Researcher: The target is phosphoglycolate phosphatase from Rhodospirillales: MNRVRRAAIFDLDGTLIHSLPDLTVAVNKTLADWDRAALPDTEVGPMVGDGAGTLVTRAFNARGGLPGPDVGPYLQRFLDHYEPHATDLTKPWPGVIETLEYLRSKGLILAICTNKPTKATHDILSALGLDHFFAVVVGGDDAPALKPNPAHINAVLDRLGINHEDAVMVGDSINDVLAAKGAKVPVVVLSFGYSRVPPNELGADLVVDDFTMLKRVIAG

The starting design is an 87-residue minibinder: GASPEQKERARELIVELRAEIKPLFKYINDANEETVEKADRRIARGEYDDGDDGYTREENEGFERISEAQQILADKYYEVSQNEALL

Structure prediction before any mutation:
């Protein structure tokens, strides 16, 4: 990463924020509504990152399978438990705030590309005091297609008015890597996120173990 | 904890899953690159699509197959982690 970038595009869950504690609470409240035993966060962590419907399906499969043929009712119950409490335990990863301040001080435009709905993303960012950092937030409902489709990142680039050569993607999962590759945007992966694919096997341009390393990697 | 028999079965399953993961991961990466290159060549020829996302229906079908394969890959890695937890 020798090139000075004009924009940095971030995933949310597992990249900017440690959301697993609140996700685990909501998963376990949902399981309890159907008399299912709780899961520890070490089992829920691997379930995260592929969308809330997939998370709920995996959670129930770990505890006896979905009670019915359609995930819809169980997904809705999970969202009902999760959304009012999405920031009770959720915190930015260590070093996030100082790194975002540094990147902005270097003139970078910051954006979010997340499969999470846009309003929920804004609500979380506001509650955590992070919303002022980001010029653009494209959630799953605002994108023409979700990651790993590169159209998600292209939508961010279009709203920023930034060429793909001048951006970098920061994420934690194969969805981020595939979307970035398709959009021809370099991608940095954080090793401490929620992906079950080993970080060095994701195919990213770089893997970093500490969020603050992005200061050197991106703005150098 | 898991019995010695459960642990031995878990080790066998991890080997089997990893043997399935490797070619699937290669397919995902190759298919992603191919779909993007196809779109690039079309655009370079001036053959634009009026779709919302700048890709043709055929190209988006390719990205959908990649997304489906990625979900299968993620599920296999999840199953690996569950078996590793027994060890």
């Amino acid at each position: 990463m020798n090139r000075v970038r004009r924009a940095a595009i971030f995933d949310l869950d597992g990249t900017l924020i440690h959301s697993l504690p609140d996700l685990t609470v909501a998963v376990n409240k949902t399981l309890a509504d159907w008399d299912r035993a709780a899961l520890p966060d070490t089992e829920v962590g691997p379930m995260v990152g592929d969308g809330a419907g997939t998370l709920v399906t995996r959670a129930f499969n770990a505890r006896g399978g979905l009670p019915g043929p359609d995930v819809g009712p169980y997904l809705q119950r999970f969202l009902d438990h999760y959304e009012p409490h999405a920031t009770d335990l959720t915190k930015p990863w260590p070093g996030v705030i100082e790194t975002l301040e540094y990147l902005r001080s270097k003139g970078l435009i910051l954006a979010i590309c997340t499969n999470k709905p846009t309003k929920a993303t804004h609500d979380i960012l506001s509650a955590l005091g992070l919303d002022h950092f980001f010029a653009v937030v494209v959630g799953g409902d605002d994108a023409p297609a979700l990651k790993p489709n590169p159209a998600h990142i292209n939508a961010v680039l279009d709203r920023l008015g930034i060429n793909h050569e001048d951006a970098v993607m920061v994420g934690d999962s194969i969805n981020d890597v595939l979307a970035a590759k398709g959009a021809k945007v370099p991608v940095v992966v954080l090793s401490f996120g929620y992906s079950r694919v080993p970080p060095n096997e994701l195919g990213a341009d770089l893997v970093v173990d500490d969020f603050t390393m992005l200061k050197r990697v991106i703005a150098g | 904890g898991a019995s010695p028999e459960q642990k031995e079965r878990a080790r066998e399953l991890i080997v089997e899953l990893r043997a399935e993961i490797k070619p699937l991961f290669k397919y995902i990466n190759d298919a992603n690159e191919e779909t993007v290159e196809k779109a690039d060549r079309r655009i370079a020829r001036g053959e634009y699509d009026d779709g919302d996302d700048g890709y043709t229906r055929e190209e988006n079908e390719g990205f959908e197959r990649i997304s489906e394969a990625q979900q299968i890959l993620a599920d296999k890695y999840y199953e690996v982690s569950q078996n590793e937890a027994l060890l």

Where does it sit?

Modeller: Two binder helices and their connecting loop lie across the target's Pro148, Pro150, Ile174, Leu178 and Val197, a nonpolar surface bordered by Arg58, Lys184, Arg196 and Glu201. All structures and binding outcomes here are computed predictions, not laboratory measurements.

Researcher: With that design as the baseline, how does Phe25Val, Ile66Met and Tyr78Phe fare as a set?

Modeller: It is predicted to fare worse. Phe25, on the first helix, rests against the target's Ile174, Val197, Glu201 and Leu202, whereas valine only grazes Glu201. On the second helix, Met66 loses a faint contact with target Leu178, and Phe78 keeps target Pro46 but loses Met47. Reduced packing is a plausible cause.

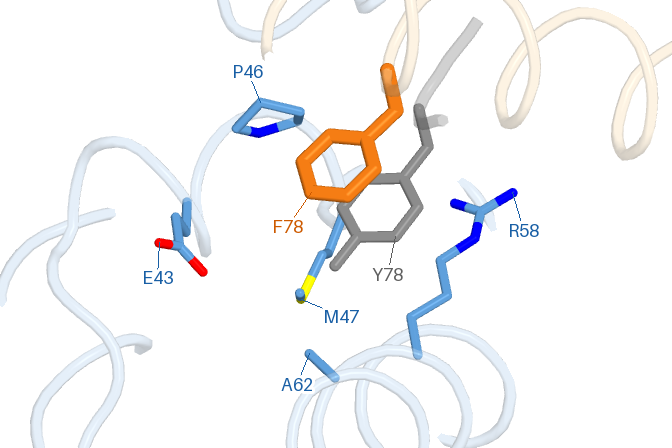
Tyr78Phe, with the old side chain gray, the new one orange, and target residues including Pro46 and Met47 blue. Here and below, any dashes link polar atoms that lie close in one sampled model; some don't hold up in repeat predictions, and the text doesn't count them.

Researcher: Does Phe25Val with Asn29Glu and Asn60Ser improve, impair or maintain binding?

Modeller: It likely impairs binding greatly. The changes remove the Phe25 ring, add charge near target Leu178 and Lys181, and shorten the side chain that hydrogen-bonds to target Asn149. No reliable pose emerges, so the new contacts are unknown.

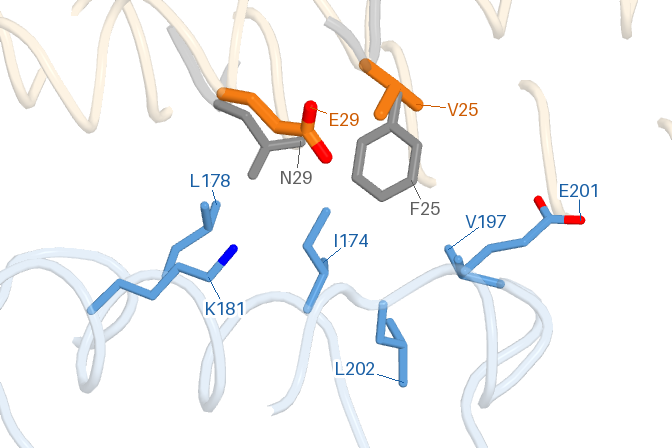
Phe25Val and Asn29Glu laid onto the baseline pose, near target Ile174, Leu178 and Lys181.

Researcher: How does the Val36Glu, Asp40Leu and Tyr77Val variant compare with the baseline?

Modeller: Its predicted affinity falls far short, and its placement is uncertain. In the baseline, Val36 meets target Gly182, Asp40 forms a salt bridge with Lys184, and Tyr77 lies along the target's Arg196 to Pro198 loop while hydrogen-bonding to Glu201. Leucine cannot make that bridge, nor valine that hydrogen bond.

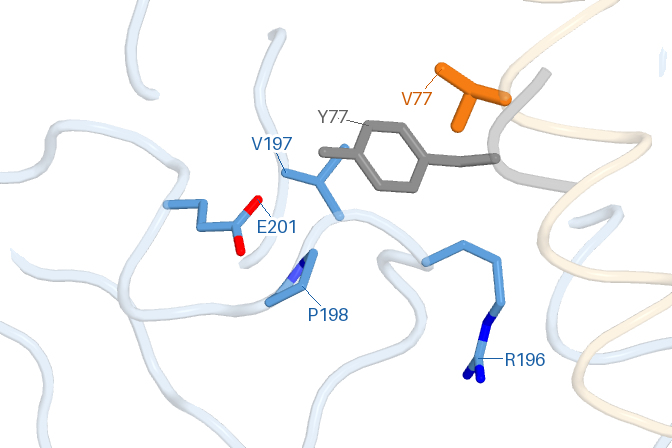
Tyr77Val laid onto the baseline pose, near target Arg196, Val197, Pro198 and Glu201.

Researcher: Would Glu20Gln, Asn60Gln and Tyr78Leu strengthen the grip?

Modeller: Yes, predicted binding strengthens greatly, and this becomes the baseline. Leu78 keeps tyrosine's contacts with target Pro46 and Met47 and adds Arg58. However, Gln60 loses the bond to target Asn149, Phe25 leaves target Leu202, and position 20 sheds a negative charge with no stable contact before or after. The contacts do not readily explain so large a gain.

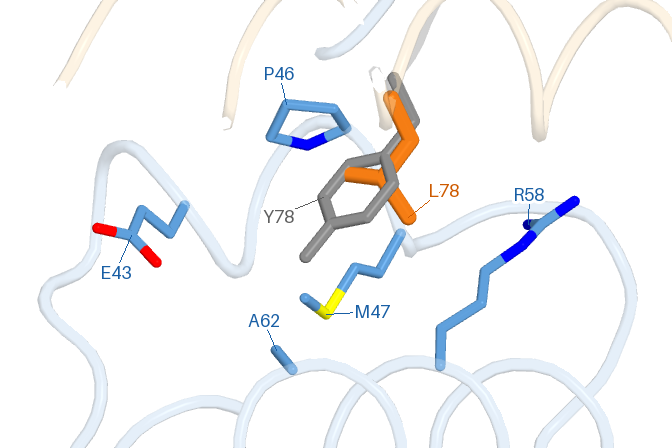
Tyr78Leu beside target Pro46, Met47 and Arg58.

Researcher: How does Leu13Ile with Phe25Lys and Ser67Ala fare?

Modeller: Far worse, by prediction. Position 13 stays off the interface, and Ala67 still meets target Pro148. Lys25 forms a salt bridge with target Glu201 but gives up Ile174 and Val197, suggesting that a charge pair cannot replace nonpolar cover here. The binder's Tyr55 also loses its hydrogen bond to target Asn154.

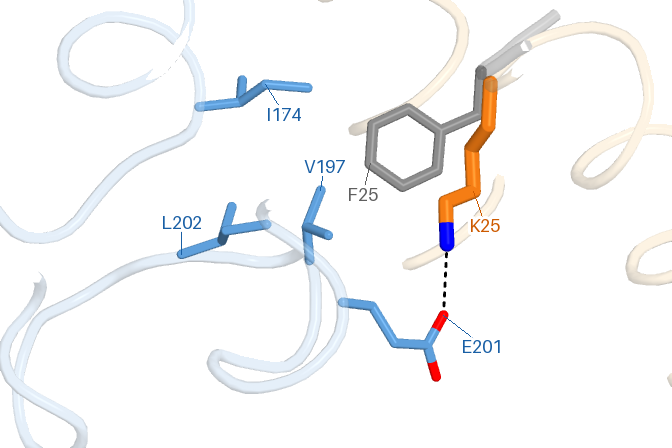
Phe25Lys beside target Ile174, Val197 and Glu201.

Researcher: What is your estimate for Gln70Ile with Leu78Tyr?

Modeller: They likely impair binding. Gln70, on the second helix, hydrogen-bonds to target Asp50 and Asn175 and touches Ile174 and Leu178. Isoleucine, lacking the amide, keeps only Ile174. Tyr78 trades leucine's partners for target Arg196, while the binder's Ile28 and Tyr55 lose contacts.

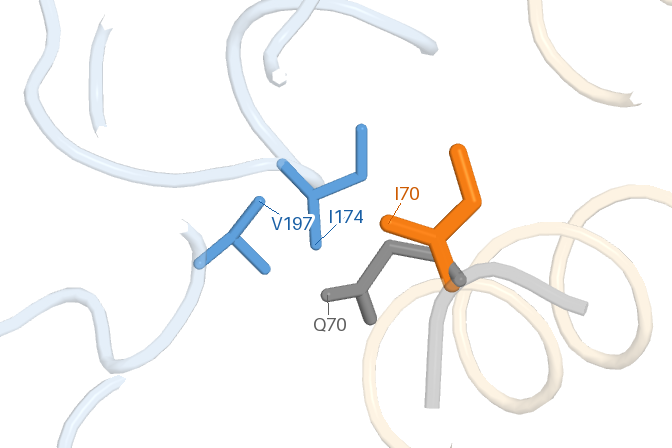
Gln70Ile near target Ile174 and Val197, with the old binder laid onto the new pose.

Researcher: How does the Phe25Gln, Ile28Val and Gln82Glu variant compare in affinity?

Modeller: It is expected to fall far below the baseline. Val28 still reaches target Leu178, and Glu82 loses only glancing contacts with target Met47 and Ala62. Polar Gln25 merely brushes the patch that phenylalanine covers, which may be the main cost, though the binder's Tyr55 also loses target Ala151 and Asn154.

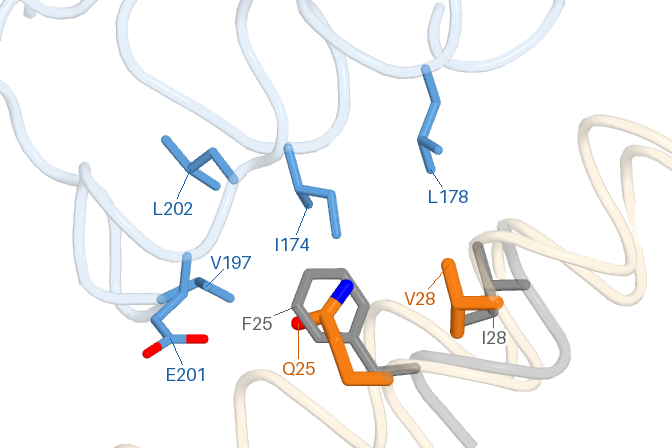
Phe25Gln and Ile28Val beside target Ile174, Leu178, Val197 and Glu201.

Researcher: Would Asp53Gly and Ala74Glu tighten the hold?

Modeller: Yes, modelled binding strengthens, and both join the baseline. Ala74 hardly reaches the target, while glutamate forms a salt bridge with its Arg58 and lies against Ile174 and Arg196. That may outweigh the like charge of target Asp50 nearby and Gln70's lost bond to Asn175. Gly53, in the binder's loop, has less contact with target Pro144 and Ala151, but could also contribute.

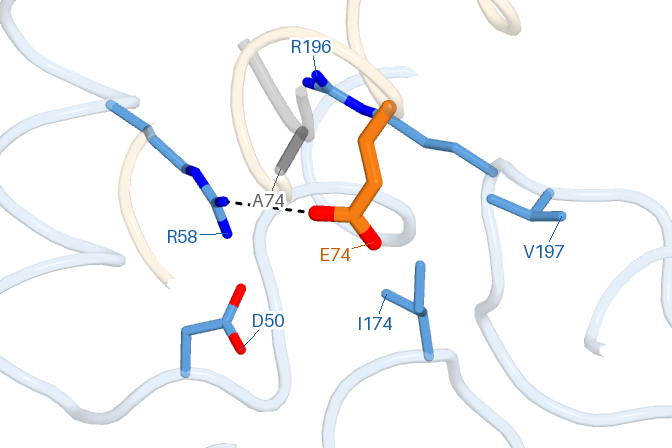
Ala74Glu among target Asp50, Arg58, Ile174 and Arg196.

Researcher: How does Asn32Phe with Gln70Asp and Gln71Glu fare?

Modeller: About equally in the prediction, so the baseline stays. Asn32 hydrogen-bonds to the backbone of target Leu178; phenylalanine instead nestles against Pro148, Pro150, Leu178 and Gly182. Asp70 loses target Asp50 and Leu178, and position 71 remains peripheral. The gains and losses may cancel.

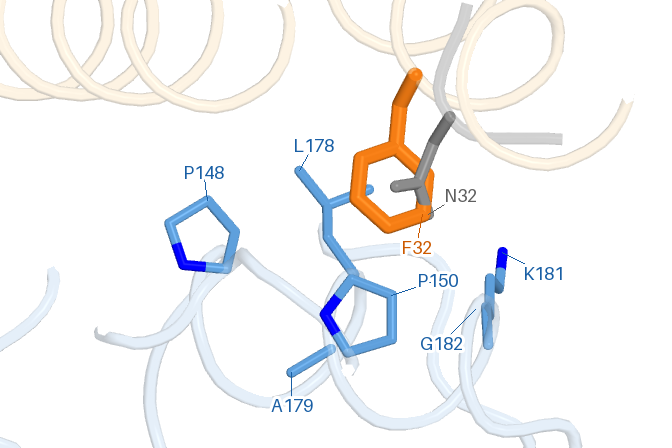
Asn32Phe beside target Pro148, Pro150, Leu178 and Gly182.

Researcher: Estimate the effect of Asn32Tyr, Phe63Val and Leu78Lys.

Modeller: They likely impair binding severely, leaving no trustworthy pose. Besides replacing Asn32's bonding amide, they remove the Phe63 ring from target Asn149 and Pro150 and put a positive charge where leucine skims target Arg196. Any of these could matter.

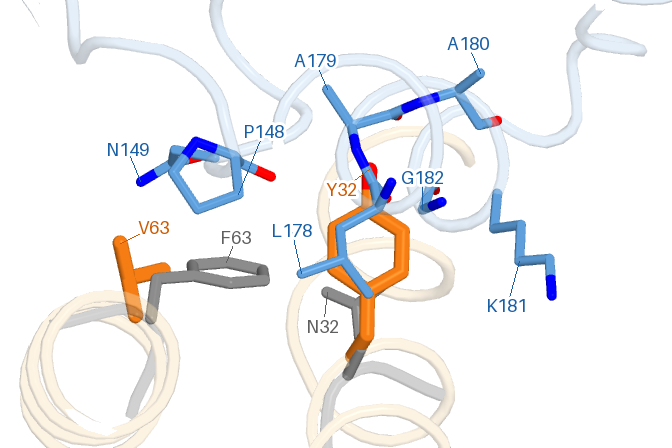
Asn32Tyr and Phe63Val laid onto the baseline pose, near target Asn149, Leu178 and Gly182.

Researcher: Where does the Phe25Lys, Gln70Ile and Gln71Asp variant stand against the baseline?

Modeller: Far behind in predicted affinity. The binder shifts, and none of the new side chains holds a lasting contact. Phe25's packing and Gln70's bond to target Asp50 disappear, along with hydrogen bonds from the binder's Asn32 and Tyr55.

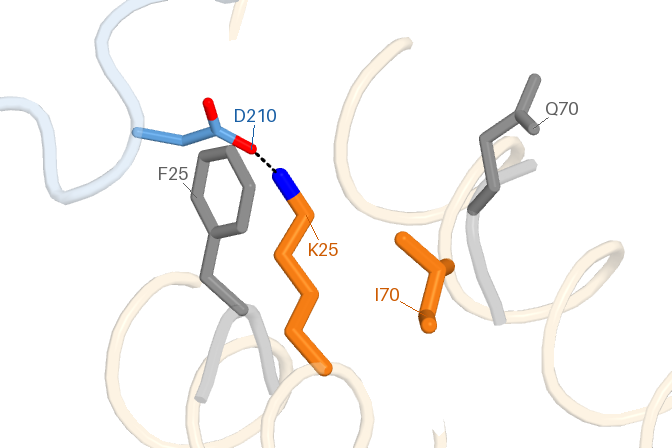
Gln70Ile and Phe25Lys with target Asp210, the old binder laid onto the new pose.

Researcher: Would Gln70Trp and Leu78Gln strengthen binding?

Modeller: No, the predicted grip weakens sharply. Trp70 keeps target Ile174 and exchanges Asp50 and Leu178 for Val197 and Leu202, while Gln78 gains a hydrogen bond to target Arg196. The binder's Ile28 and Tyr55 lose contacts, but the same losses accompany the neutral Asn32Phe variant. The contacts leave this drop unexplained, although tryptophan may crowd the patch Phe25 uses.

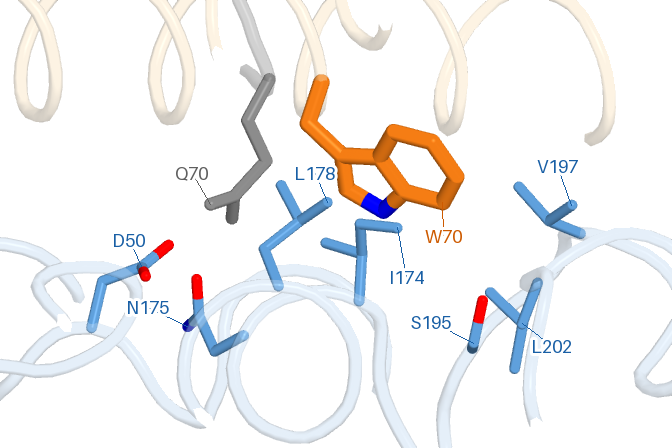
Gln70Trp among target Asp50, Ile174, Val197 and Leu202.

Researcher: How does Asn32Trp with Tyr77Ile fare?

Modeller: It is predicted to fare far worse, with no dependable pose. Isoleucine lacks the ring that Tyr77 sets against target Val197 and Pro198 and the hydroxyl it offers Glu201. Tryptophan may also be too bulky where Asn32 meets the target's backbone.

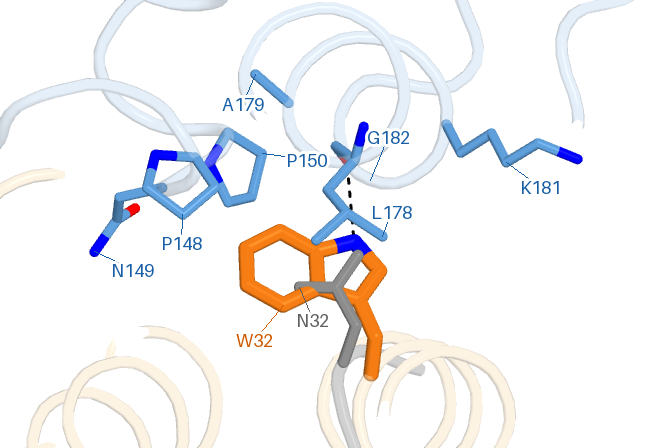
Asn32Trp near target Pro148, Pro150, Leu178 and Gly182.

Researcher: Do Phe25Val and Phe63Leu improve, impair or maintain binding?

Modeller: They likely impair it greatly, and the binder cannot be placed with confidence. Both replacements are nonpolar, so greasiness alone seems insufficient. Ring size or shape probably matters over target Ile174 and Val197, over Asn149 and Pro150, or both.

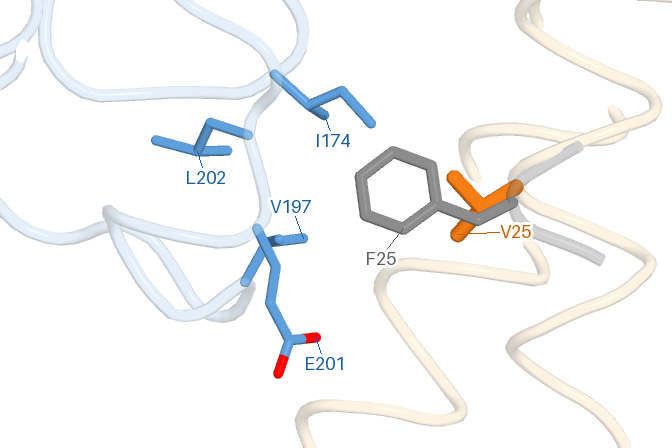
Phe25Val near target Ile174, Val197, Glu201 and Leu202.

Researcher: How does the Gln60Asn, Gln70Val and Leu78Tyr variant compare?

Modeller: It is predicted to outperform the baseline, and replaces it. Asn60 bonds to target Asn149, as Gln60 does in the outgoing baseline. Val70 keeps target Ile174 but loses Asp50 and Leu178. Tyr78 settles against target Pro46 and Arg196, where leucine only grazes Arg196. That packing may help, but Leu78Tyr also appears in the poorer pairing with Gln70Ile, so context seems important.

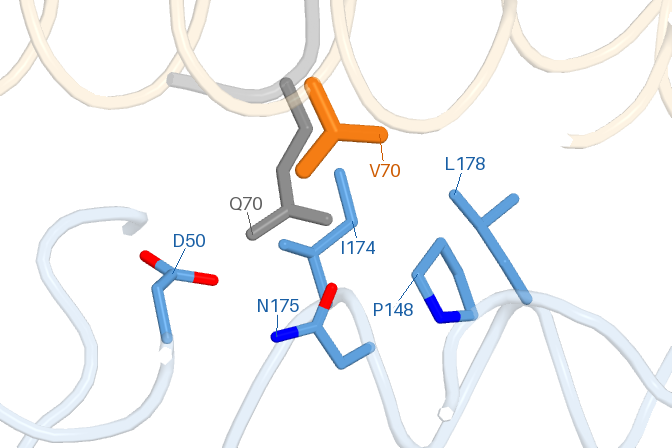
Gln70Val beside target Asp50, Ile174 and Leu178.

Researcher: Would Leu73Tyr and Tyr77Trp strengthen the grip?

Modeller: No, predicted binding stays roughly level, and neither is kept. Tyr73 firms up leucine's light contacts with target Ile174 and Val197 and bonds to Glu201's backbone. Trp77 still covers target Val197 and Pro198 but loses Arg196 and the hydrogen bond to Glu201. The binder's Arg18 loses its salt bridge to Glu201 too, so the exchanges may balance.

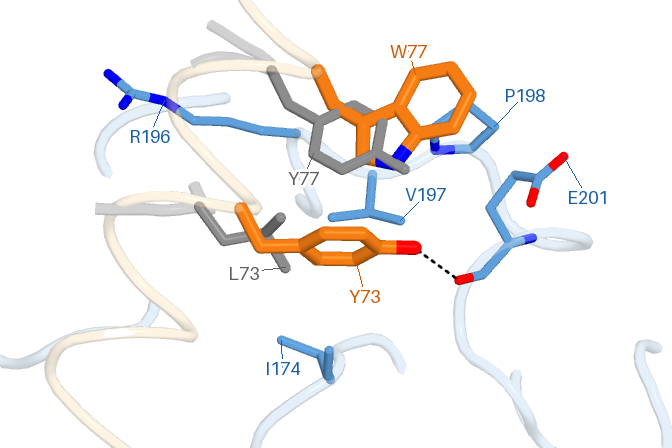
Tyr77Trp and Leu73Tyr beside target Ile174, Val197, Pro198 and Glu201.

Researcher: Which design is best overall?

Modeller: The one carrying Glu20Gln, Asp53Gly, Gln70Val and Ala74Glu, with Asn60 and Tyr78 restored. Its predicted binding is far better than the start's, with a confidently modelled interface: GASPEQKERARELIVELRAQIKPLFKYINDANEETVEKADRRIARGEYDDGDGGYTREENEGFERISEAVQILEDKYYEVSQNEALL

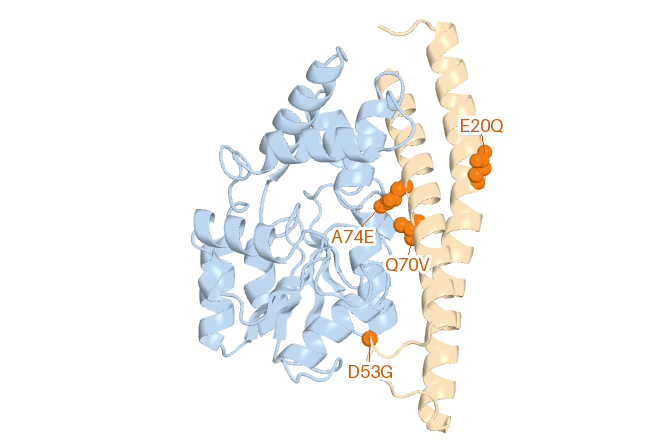
The final complex, with the target pale blue, the binder pale orange and side chains that differ from the start as orange spheres.

Researcher: What does this target want from a binder?

Modeller: Every variant combines changes, so individual roles are inferred. The predictions favor aromatic rings at three binder positions: Phe25 over target Ile174 and Val197, Phe63 over Asn149 and Pro150, and Tyr77, or perhaps tryptophan, along Val197 and Pro198. Every variant that removes one of these rings ranks lower.

They also favor an acid at binder position 74, reaching target Arg58. The best design retains salt bridges from its Arg18, Asp40 and Asp75 to target Glu201, Lys184 and Arg196, respectively, and hydrogen bonds from Asn32 and Asn60. Binder position 70 suits valine or glutamine, and 78 tyrosine or leucine, depending on the accompanying residues.

The predictions argue against small or polar side chains at 25 and aliphatic ones at 63 and 77. More tentatively, they disfavor isoleucine or tryptophan at 70, tyrosine or tryptophan at 32, and lysine or glutamine at 78.